# Mutating a nanobody against a Streptomyces I42 family protein

A phenylalanine sits in a loop of the target site, which is otherwise built mostly from strands mixing aliphatic, polar and charged side chains. The target is a protease inhibitor I42 family protein from Streptomyces, possibly a single domain of it, and the binder is a 126-residue nanobody (VHH). All structures and binding effects here are computed rather than measured.

Target sequence: MTREGPTSEVTAFGGSVVIQLPESPTTGYRWELEGENDRVHIASSTFEEIRHAERLAGGGGMRIVRLDVIGAEPLRLGFALRRQWDTEPIERRVVVVTFAD

Starting nanobody: QVQLVESGGGLVQAGGSLRLSCAASGRTLDYYIIGWFRQAPGKEREIVGAIMFFVGITYYADSVRGRVTISRDYAQNTVYLQMNSLKPEDTAVYYCAADNGFAIGSRRPPSSFDYWGQGTQVTVSS

Structure prediction before any mutation:
Amino acid sequence: MTREGPTSEVTAFGGSVVIQLPESPTTGYRWELEGENDRVHIASSTFEEIRHAERLAGGGGMRIVRLDVIGAEPLRLGFALRRQWDTEPIERRVVVVTFAD
Amino acid sequence: QVQLVESGGGLVQAGGSLRLSCAASGRTLDYYIIGWFRQAPGKEREIVGAIMFFVGITYYADSVRGRVTISRDYAQNTVYLQMNSLKPEDTAVYYCAADNGFAIGSRRPPSSFDYWGQGTQVTVSS
């Protein structure tokens, strides 16, 4: 069953938005932006490991996605967490992007 | 479940510098966006800037760009606001706030922040 995760609402600046998503790549689960959308371009997607002296190191961290977005109407972006071989994601999250003047 | 405490406020002469701290307890800030806000007498609360705590990506309001820096100490679960070239117009109560959102753009409204500190007073004399 797919869990419905949180929704975040942000305003783009100069057409730019940054998304951070918890990920453990060694488990095979990866976040992906769902669907095709001419209004959205993924400028980069990088993984940053969480490292703390008081916490377990390795495996876990944040997927950092930088997006270029265009237009003026609110934009609803869905992200899905799944393994390559899964037909259904285990979690979905939504970002609602709004645009200033 | 996140408790935020600001410190480091005080009286400073115009042109001076001051560093504010926002210490968090209850949870680590790994998933949080931390914002600094200020409210001058008779004015509405306004954003100063924000940081994605984990990766250190920052945003600053145009009114303070170039004069402030937001940083964090990941091990101490603390965010800092360094203010330089202070002006009497910077006199305000400064607040830190935490937003459990996962996206940052050019700005985030105060209403998106779920947790707030009690504030620390900064007074800039001429």

Numbering runs sequentially along each chain, not by an antibody scheme. Mutations are always in the binder, and each round is built on and compared with the current lead, initially the starting nanobody.

Round 1. Quick pass on Y31N with S106T: the pair seems binding-neutral in the prediction. In CDR1, Tyr31 rests on target Pro22 and Met62, whereas the smaller Asn31 only grazes Gln20 and Met62. In CDR3, Thr106 keeps serine's backbone pairing with target Thr11 and its contact with Phe13, but its hydroxyl bonds to the backbone of Phe13 instead of Thr11 and Ala12. Neither mutation is kept.

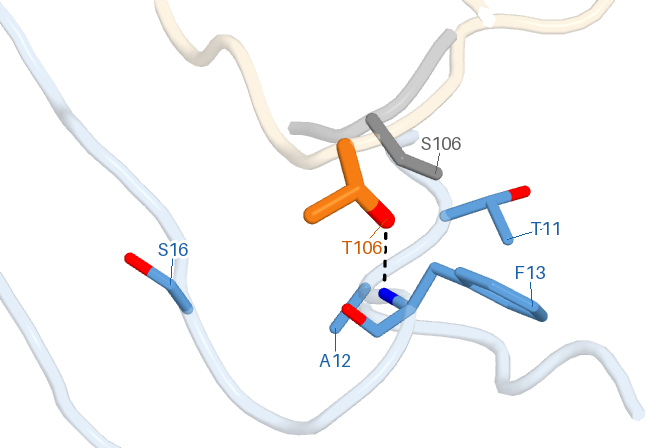
S106T beside target Thr11, Ala12 and Phe13, with the old side chain gray, the new one orange and target residues blue. The close-ups each come from a single predicted structure, whose polar contacts are dashed; a bond that most other predictions lack is treated as absent in the text.

Round 2. A103Y likely disfavors complex formation, and the predicted loss is large. Ala103 in CDR3 sets its methyl against target Val10 and Val95. The tyrosine variant cannot be placed reliably, so its contacts are unknown. A plausible reading is that the space by these valines is too shallow for a ring.

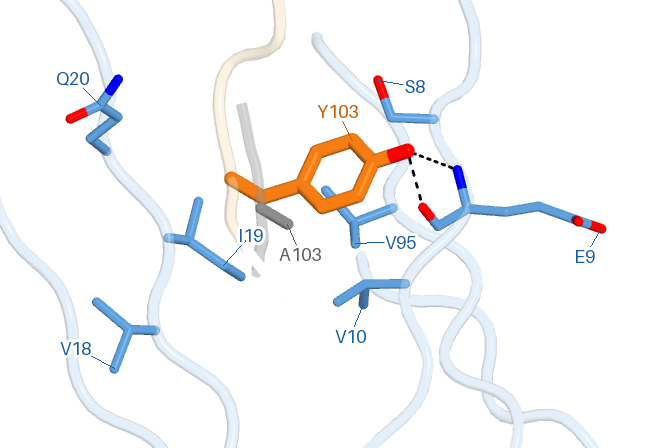
A103Y with target Val10, Ile19 and Val95.

Round 3. The variant carrying Y31D and A103Y behaves as a severely compromised binder in the model. Tyr31 normally covers target Pro22 and Met62, and Ala103 meets Val10 and Val95, but no dependable complex emerges after the swaps. A103Y does comparable damage alone, so this says little about aspartate at position 31.

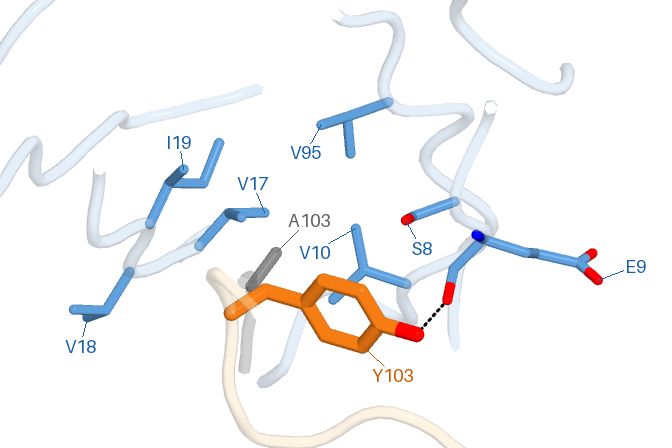
A103Y with target Ser8, Val10 and Val95.

Round 4. Quick pass on V55A: it seems to help predicted binding. Val55 in CDR2 leans on target Ile64, while alanine only brushes Ile64 and Gln20. Reduced contact does not itself explain a gain, though removing the branched side chain may let the loop settle more comfortably. V55A is carried forward in the current lead.

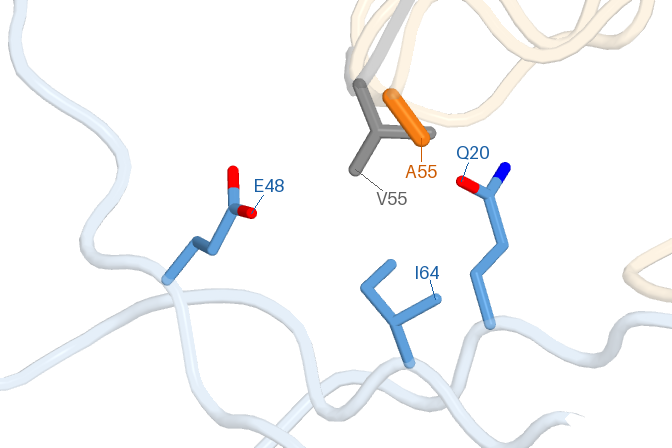
V55A with target Gln20, Glu48 and Ile64.

Round 5. A103E with R108S is predicted to strongly disfavor complex formation. Both lie in CDR3, where Ala103 touches target Val10 and Val95, and Arg108 hydrogen-bonds to Ser8. The variant has no trustworthy bound arrangement. A carboxylate would suit the valine surface poorly, and serine lacks arginine's reach, but the two effects cannot be separated.

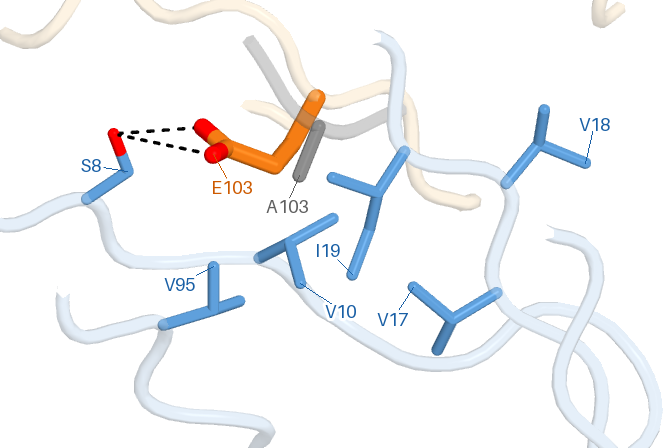
A103E with target Ser8, Val10 and Val95.

Round 6. Variant F102Y behaves as a weaker predicted binder. Phe102 in CDR3 nestles among target Pro6, Thr7, Ser8, Ile19, Leu21, Arg93 and Val95, while its backbone pairs with Gln20. Tyrosine keeps that pairing and the contacts with Pro6, Leu21 and Arg93, but loses the rest. Binder Ser106 also loses its side-chain hydrogen bonds to Thr11 and Ala12. The added hydroxyl probably fits this largely nonpolar pocket badly and shifts the loop.

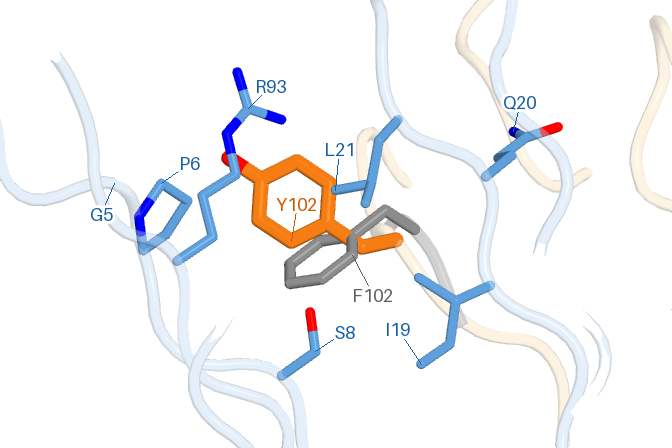
F102Y with target Pro6, Ile19, Gln20, Leu21 and Arg93.

Round 7. Quick pass on F54L: predicted binding seems unchanged. Leucine at this CDR2 position covers target Glu48, Ile50 and Met62, as phenylalanine does. Elsewhere, binder Ala55 gains contact with Ile64 and framework Tyr74 bonds to the backbone of Arg51, while Tyr31, Phe102 and Ala103 lose touch with Pro22, Ile19 and Val95, respectively. Aromaticity appears dispensable here, but the current lead keeps Phe54.

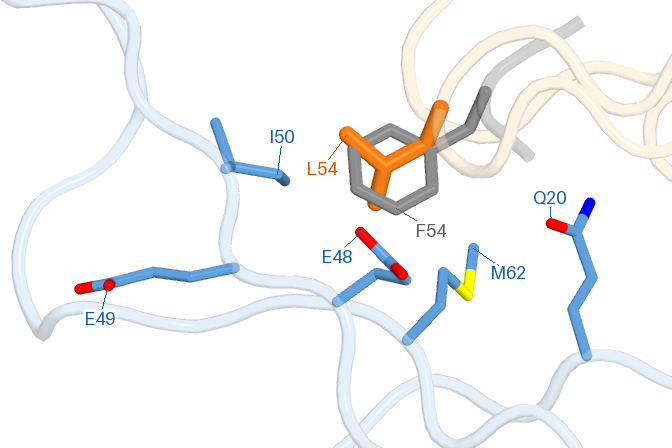
F54L with target Glu48, Ile50 and Met62.

Round 8. F102E likely disfavors complex formation, by a wide computed margin. Glutamate forms a salt bridge with target Arg93, but gives up the ring's other pocket contacts, including Ile19, Leu21 and Val95, along with the backbone bond to Gln20. The charge pair apparently cannot pay for an emptied hydrophobic pocket and lost backbone pairing.

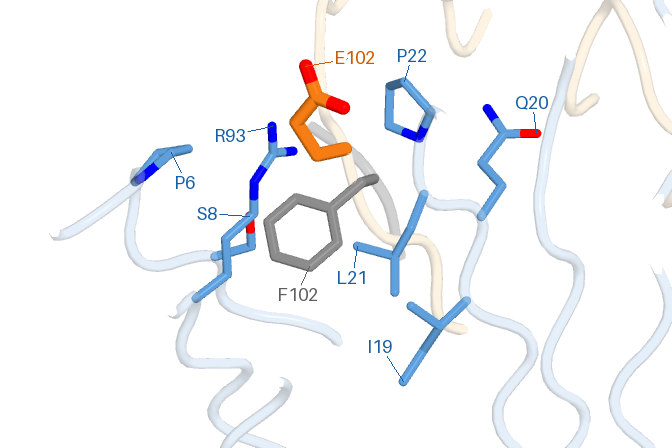
F102E with target Ile19, Gln20, Leu21 and Arg93.

Round 9. Variant M52Y behaves as a far poorer binder in the prediction. Binder Met52 in CDR2 lies across the target strand at Val18 and Gln20, and with tyrosine the complex cannot be modelled with confidence. A flexible methionine may follow this surface in a way that a broad, rigid ring cannot.

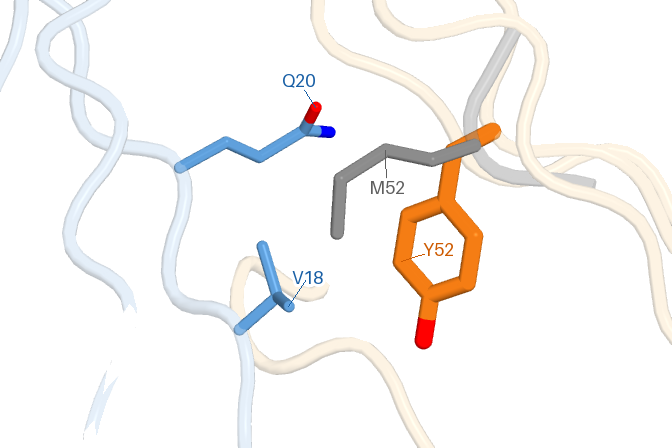
M52Y with target Val18 and Gln20.

Round 10. Quick pass on F54M: it seems to hurt modelled binding. Methionine reaches the same target residues as phenylalanine, Glu48, Ile50 and Met62, while binder Ala55 gains contact with Ile64 and Phe102 with Val94. These contacts do not account for the loss. Since leucine is tolerated, methionine's greater flexibility may be the cost.

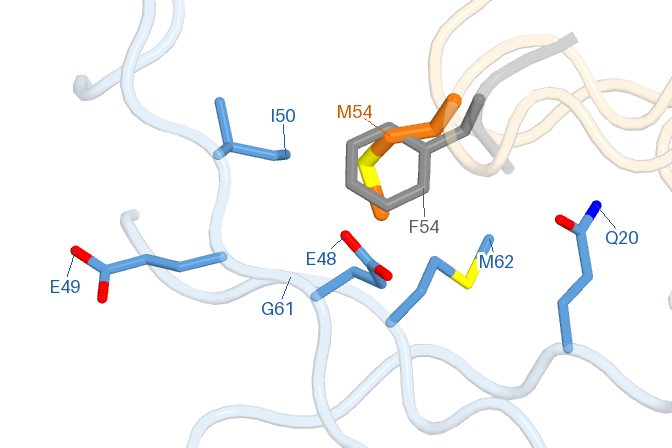
F54M with target Glu48, Ile50 and Met62.

Round 11. S106T, now on its own, likely leaves complex formation unaffected, according to the model. Threonine retains the main-chain pairing with target Thr11 and the hydroxyl bond to that residue's backbone, but loses serine's bond to Ala12 and its contact with Phe13. Those interactions seem to contribute little. The current lead keeps Ser106.

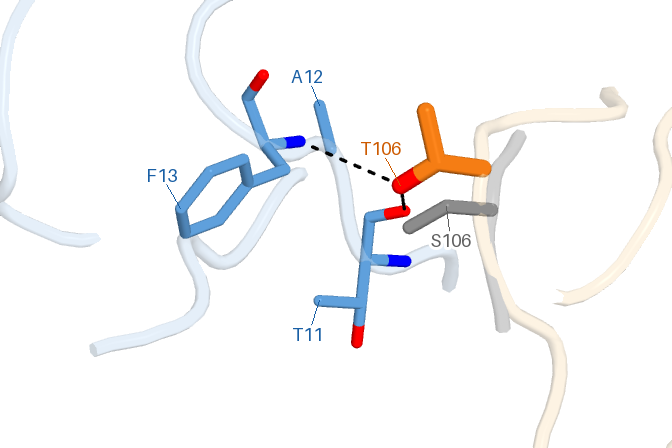
S106T with target Thr11, Ala12 and Phe13.

Round 12. Variant F102W behaves as a compromised binder in the calculation. Tryptophan preserves the backbone bond to target Gln20 and most of phenylalanine's pocket contacts, dropping Thr7 and extending to Phe79 and Val94. Next door, binder Ala103 loses contact with Val10. The larger ring may displace its neighbor, so touching more of the target need not mean fitting it better.

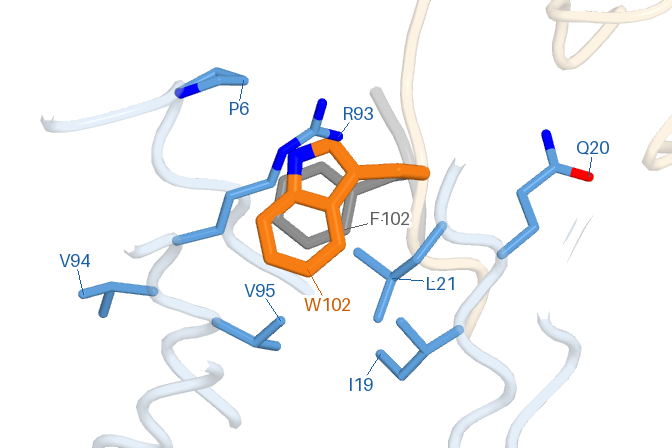
F102W with target Pro6, Ile19, Leu21, Arg93, Val94 and Val95.

Round 13. Quick pass on S106I: it seems to weaken predicted binding. Isoleucine keeps the backbone pairing with target Thr11 and replaces serine's hydroxyl bonds with nonpolar contact along Thr11, Ala12 and Phe13. Binder Thr28 also loses contact with target His52. With threonine tolerated, the likely problem is extra hydrophobic bulk against a polar stretch of backbone.

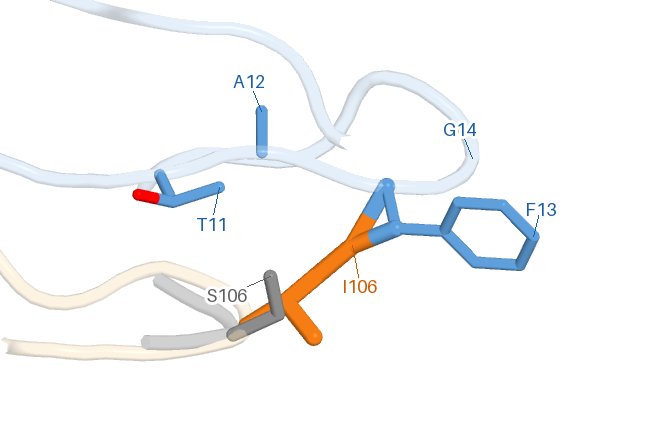
S106I with target Thr11, Ala12 and Phe13.

Round 14. T28S is expected to leave complex formation about where it is. Thr28 in CDR1 rests against target His52, whereas serine, lacking the methyl, only skims target Arg55. Binder Asp30 loses its hydrogen bond to His52, and Arg108 gains one to the backbone of Glu9. The changes may offset each other, or simply matter little. Thr28 stays.

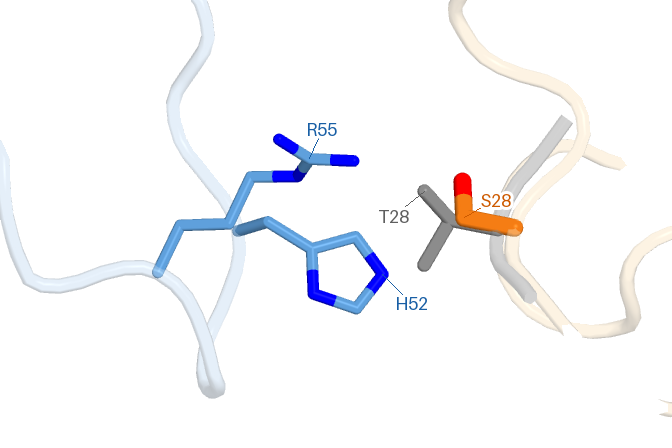
T28S with target His52 and Arg55.

Round 15. The variant combining M52P and S106D behaves as a much weaker predicted binder. Proline gives up methionine's contact with target Val18 and scarcely reaches Gln20. Aspartate still touches Phe13 but loses all of serine's hydrogen bonds, including the backbone pairing with Thr11, and framework Arg65 comes away from Phe13. Proline could distort CDR2, and a carboxylate cannot donate to backbone carbonyls, so either mutation or both may be responsible.

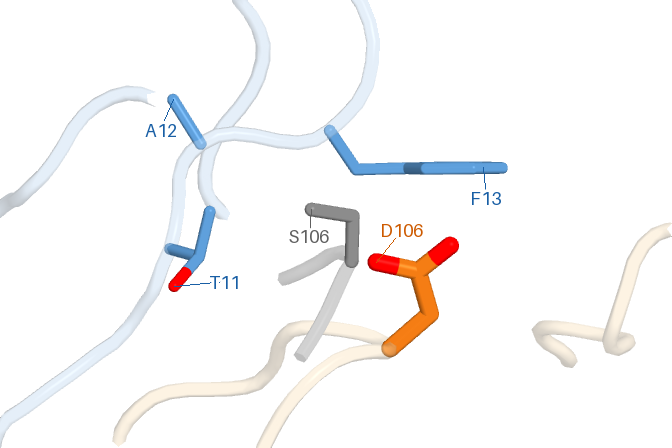
S106D with target Thr11, Ala12 and Phe13.

Round 16. Quick pass on S106G: it seems to help predicted binding greatly. Glycine keeps just the backbone pairing with target Thr11, shedding serine's hydroxyl bonds and its contact with Phe13. The contacts alone do not explain the gain. Glycine may allow a closer approach or a backbone geometry that serine, threonine and isoleucine all hinder. S106G joins V55A in the current lead.

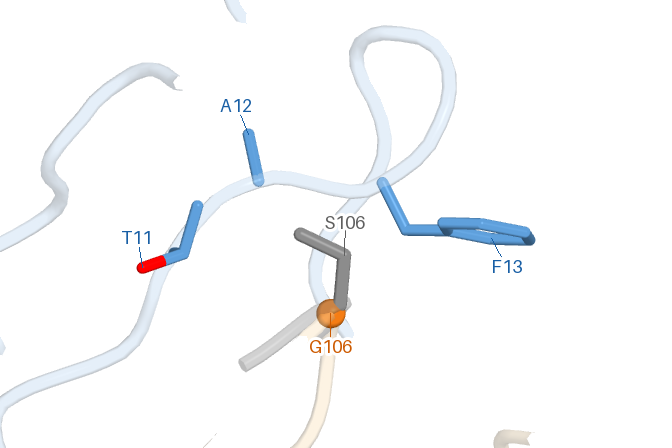
S106G with target Thr11, Ala12 and Phe13.

Round 17. Y31E with G101A likely favors complex formation, a plain gain in the prediction. Tyr31 lies against target Pro22, Ile50 and Met62, whereas glutamate makes only glancing contact with Gln20, Pro22 and Met62. Position 101 in CDR3 just grazes Ser8 as either glycine or alanine. Binder Asp30 gains a backbone hydrogen bond to Gln20 and Tyr74 gains contact with target His52, while Ala103 loses Val95. Removing the ring may let CDR1 settle, and alanine may stiffen CDR3, but neither mutation is tested alone. Both are kept.

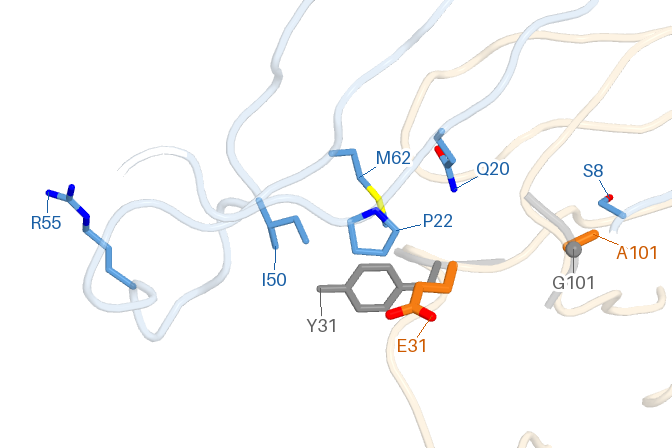
Y31E and G101A with target Ser8, Gln20, Pro22, Ile50 and Met62.

The best design overall carries Y31E, V55A, G101A and S106G. It is predicted to bind far better than the starting nanobody, and its interface is modelled with confidence.

Final nanobody: QVQLVESGGGLVQAGGSLRLSCAASGRTLDEYIIGWFRQAPGKEREIVGAIMFFAGITYYADSVRGRVTISRDYAQNTVYLQMNSLKPEDTAVYYCAADNAFAIGGRRPPSSFDYWGQGTQVTVSS

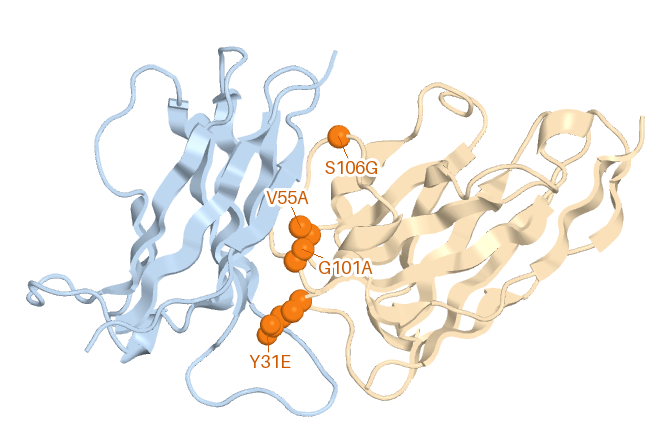
The whole final complex, with the target pale blue, the binder pale orange and side chains that differ from the start as orange spheres.

The predictions favor a binder whose CDR3 pairs backbone to backbone with the target: Phe102 with Gln20, Ile104 with Val18 and Gly106 with Thr11. Position 102 does best as phenylalanine, seated among target Pro6, Ile19, Leu21, Arg93 and Val95. Adding a hydroxyl or enlarging the ring lowers predicted binding, and trading the ring for a salt bridge lowers it greatly. Position 103, against target Val10, appears to need something as small as alanine. At 106 glycine is clearly preferred, serine and threonine are tolerated, and isoleucine is disfavored.

In CDR2, the models favor keeping methionine at 52 over target Gln20, with phenylalanine or leucine at 54 against Ile50 and Met62, and alanine over valine at 55. Tyrosine at 52 and methionine at 54 are best avoided. Binder Thr28, Asp30 and Tyr74 meet target His52, and Tyr59 and Arg65 meet Phe13, though of these only Thr28 is varied. Position 31 does not appear to need a ring, and Glu31 with Ala101 is favored as a pair. Overall, the predictions reward a well-fitted aromatic anchor and intact backbone pairing, with little bulk at the positions that approach the target closely.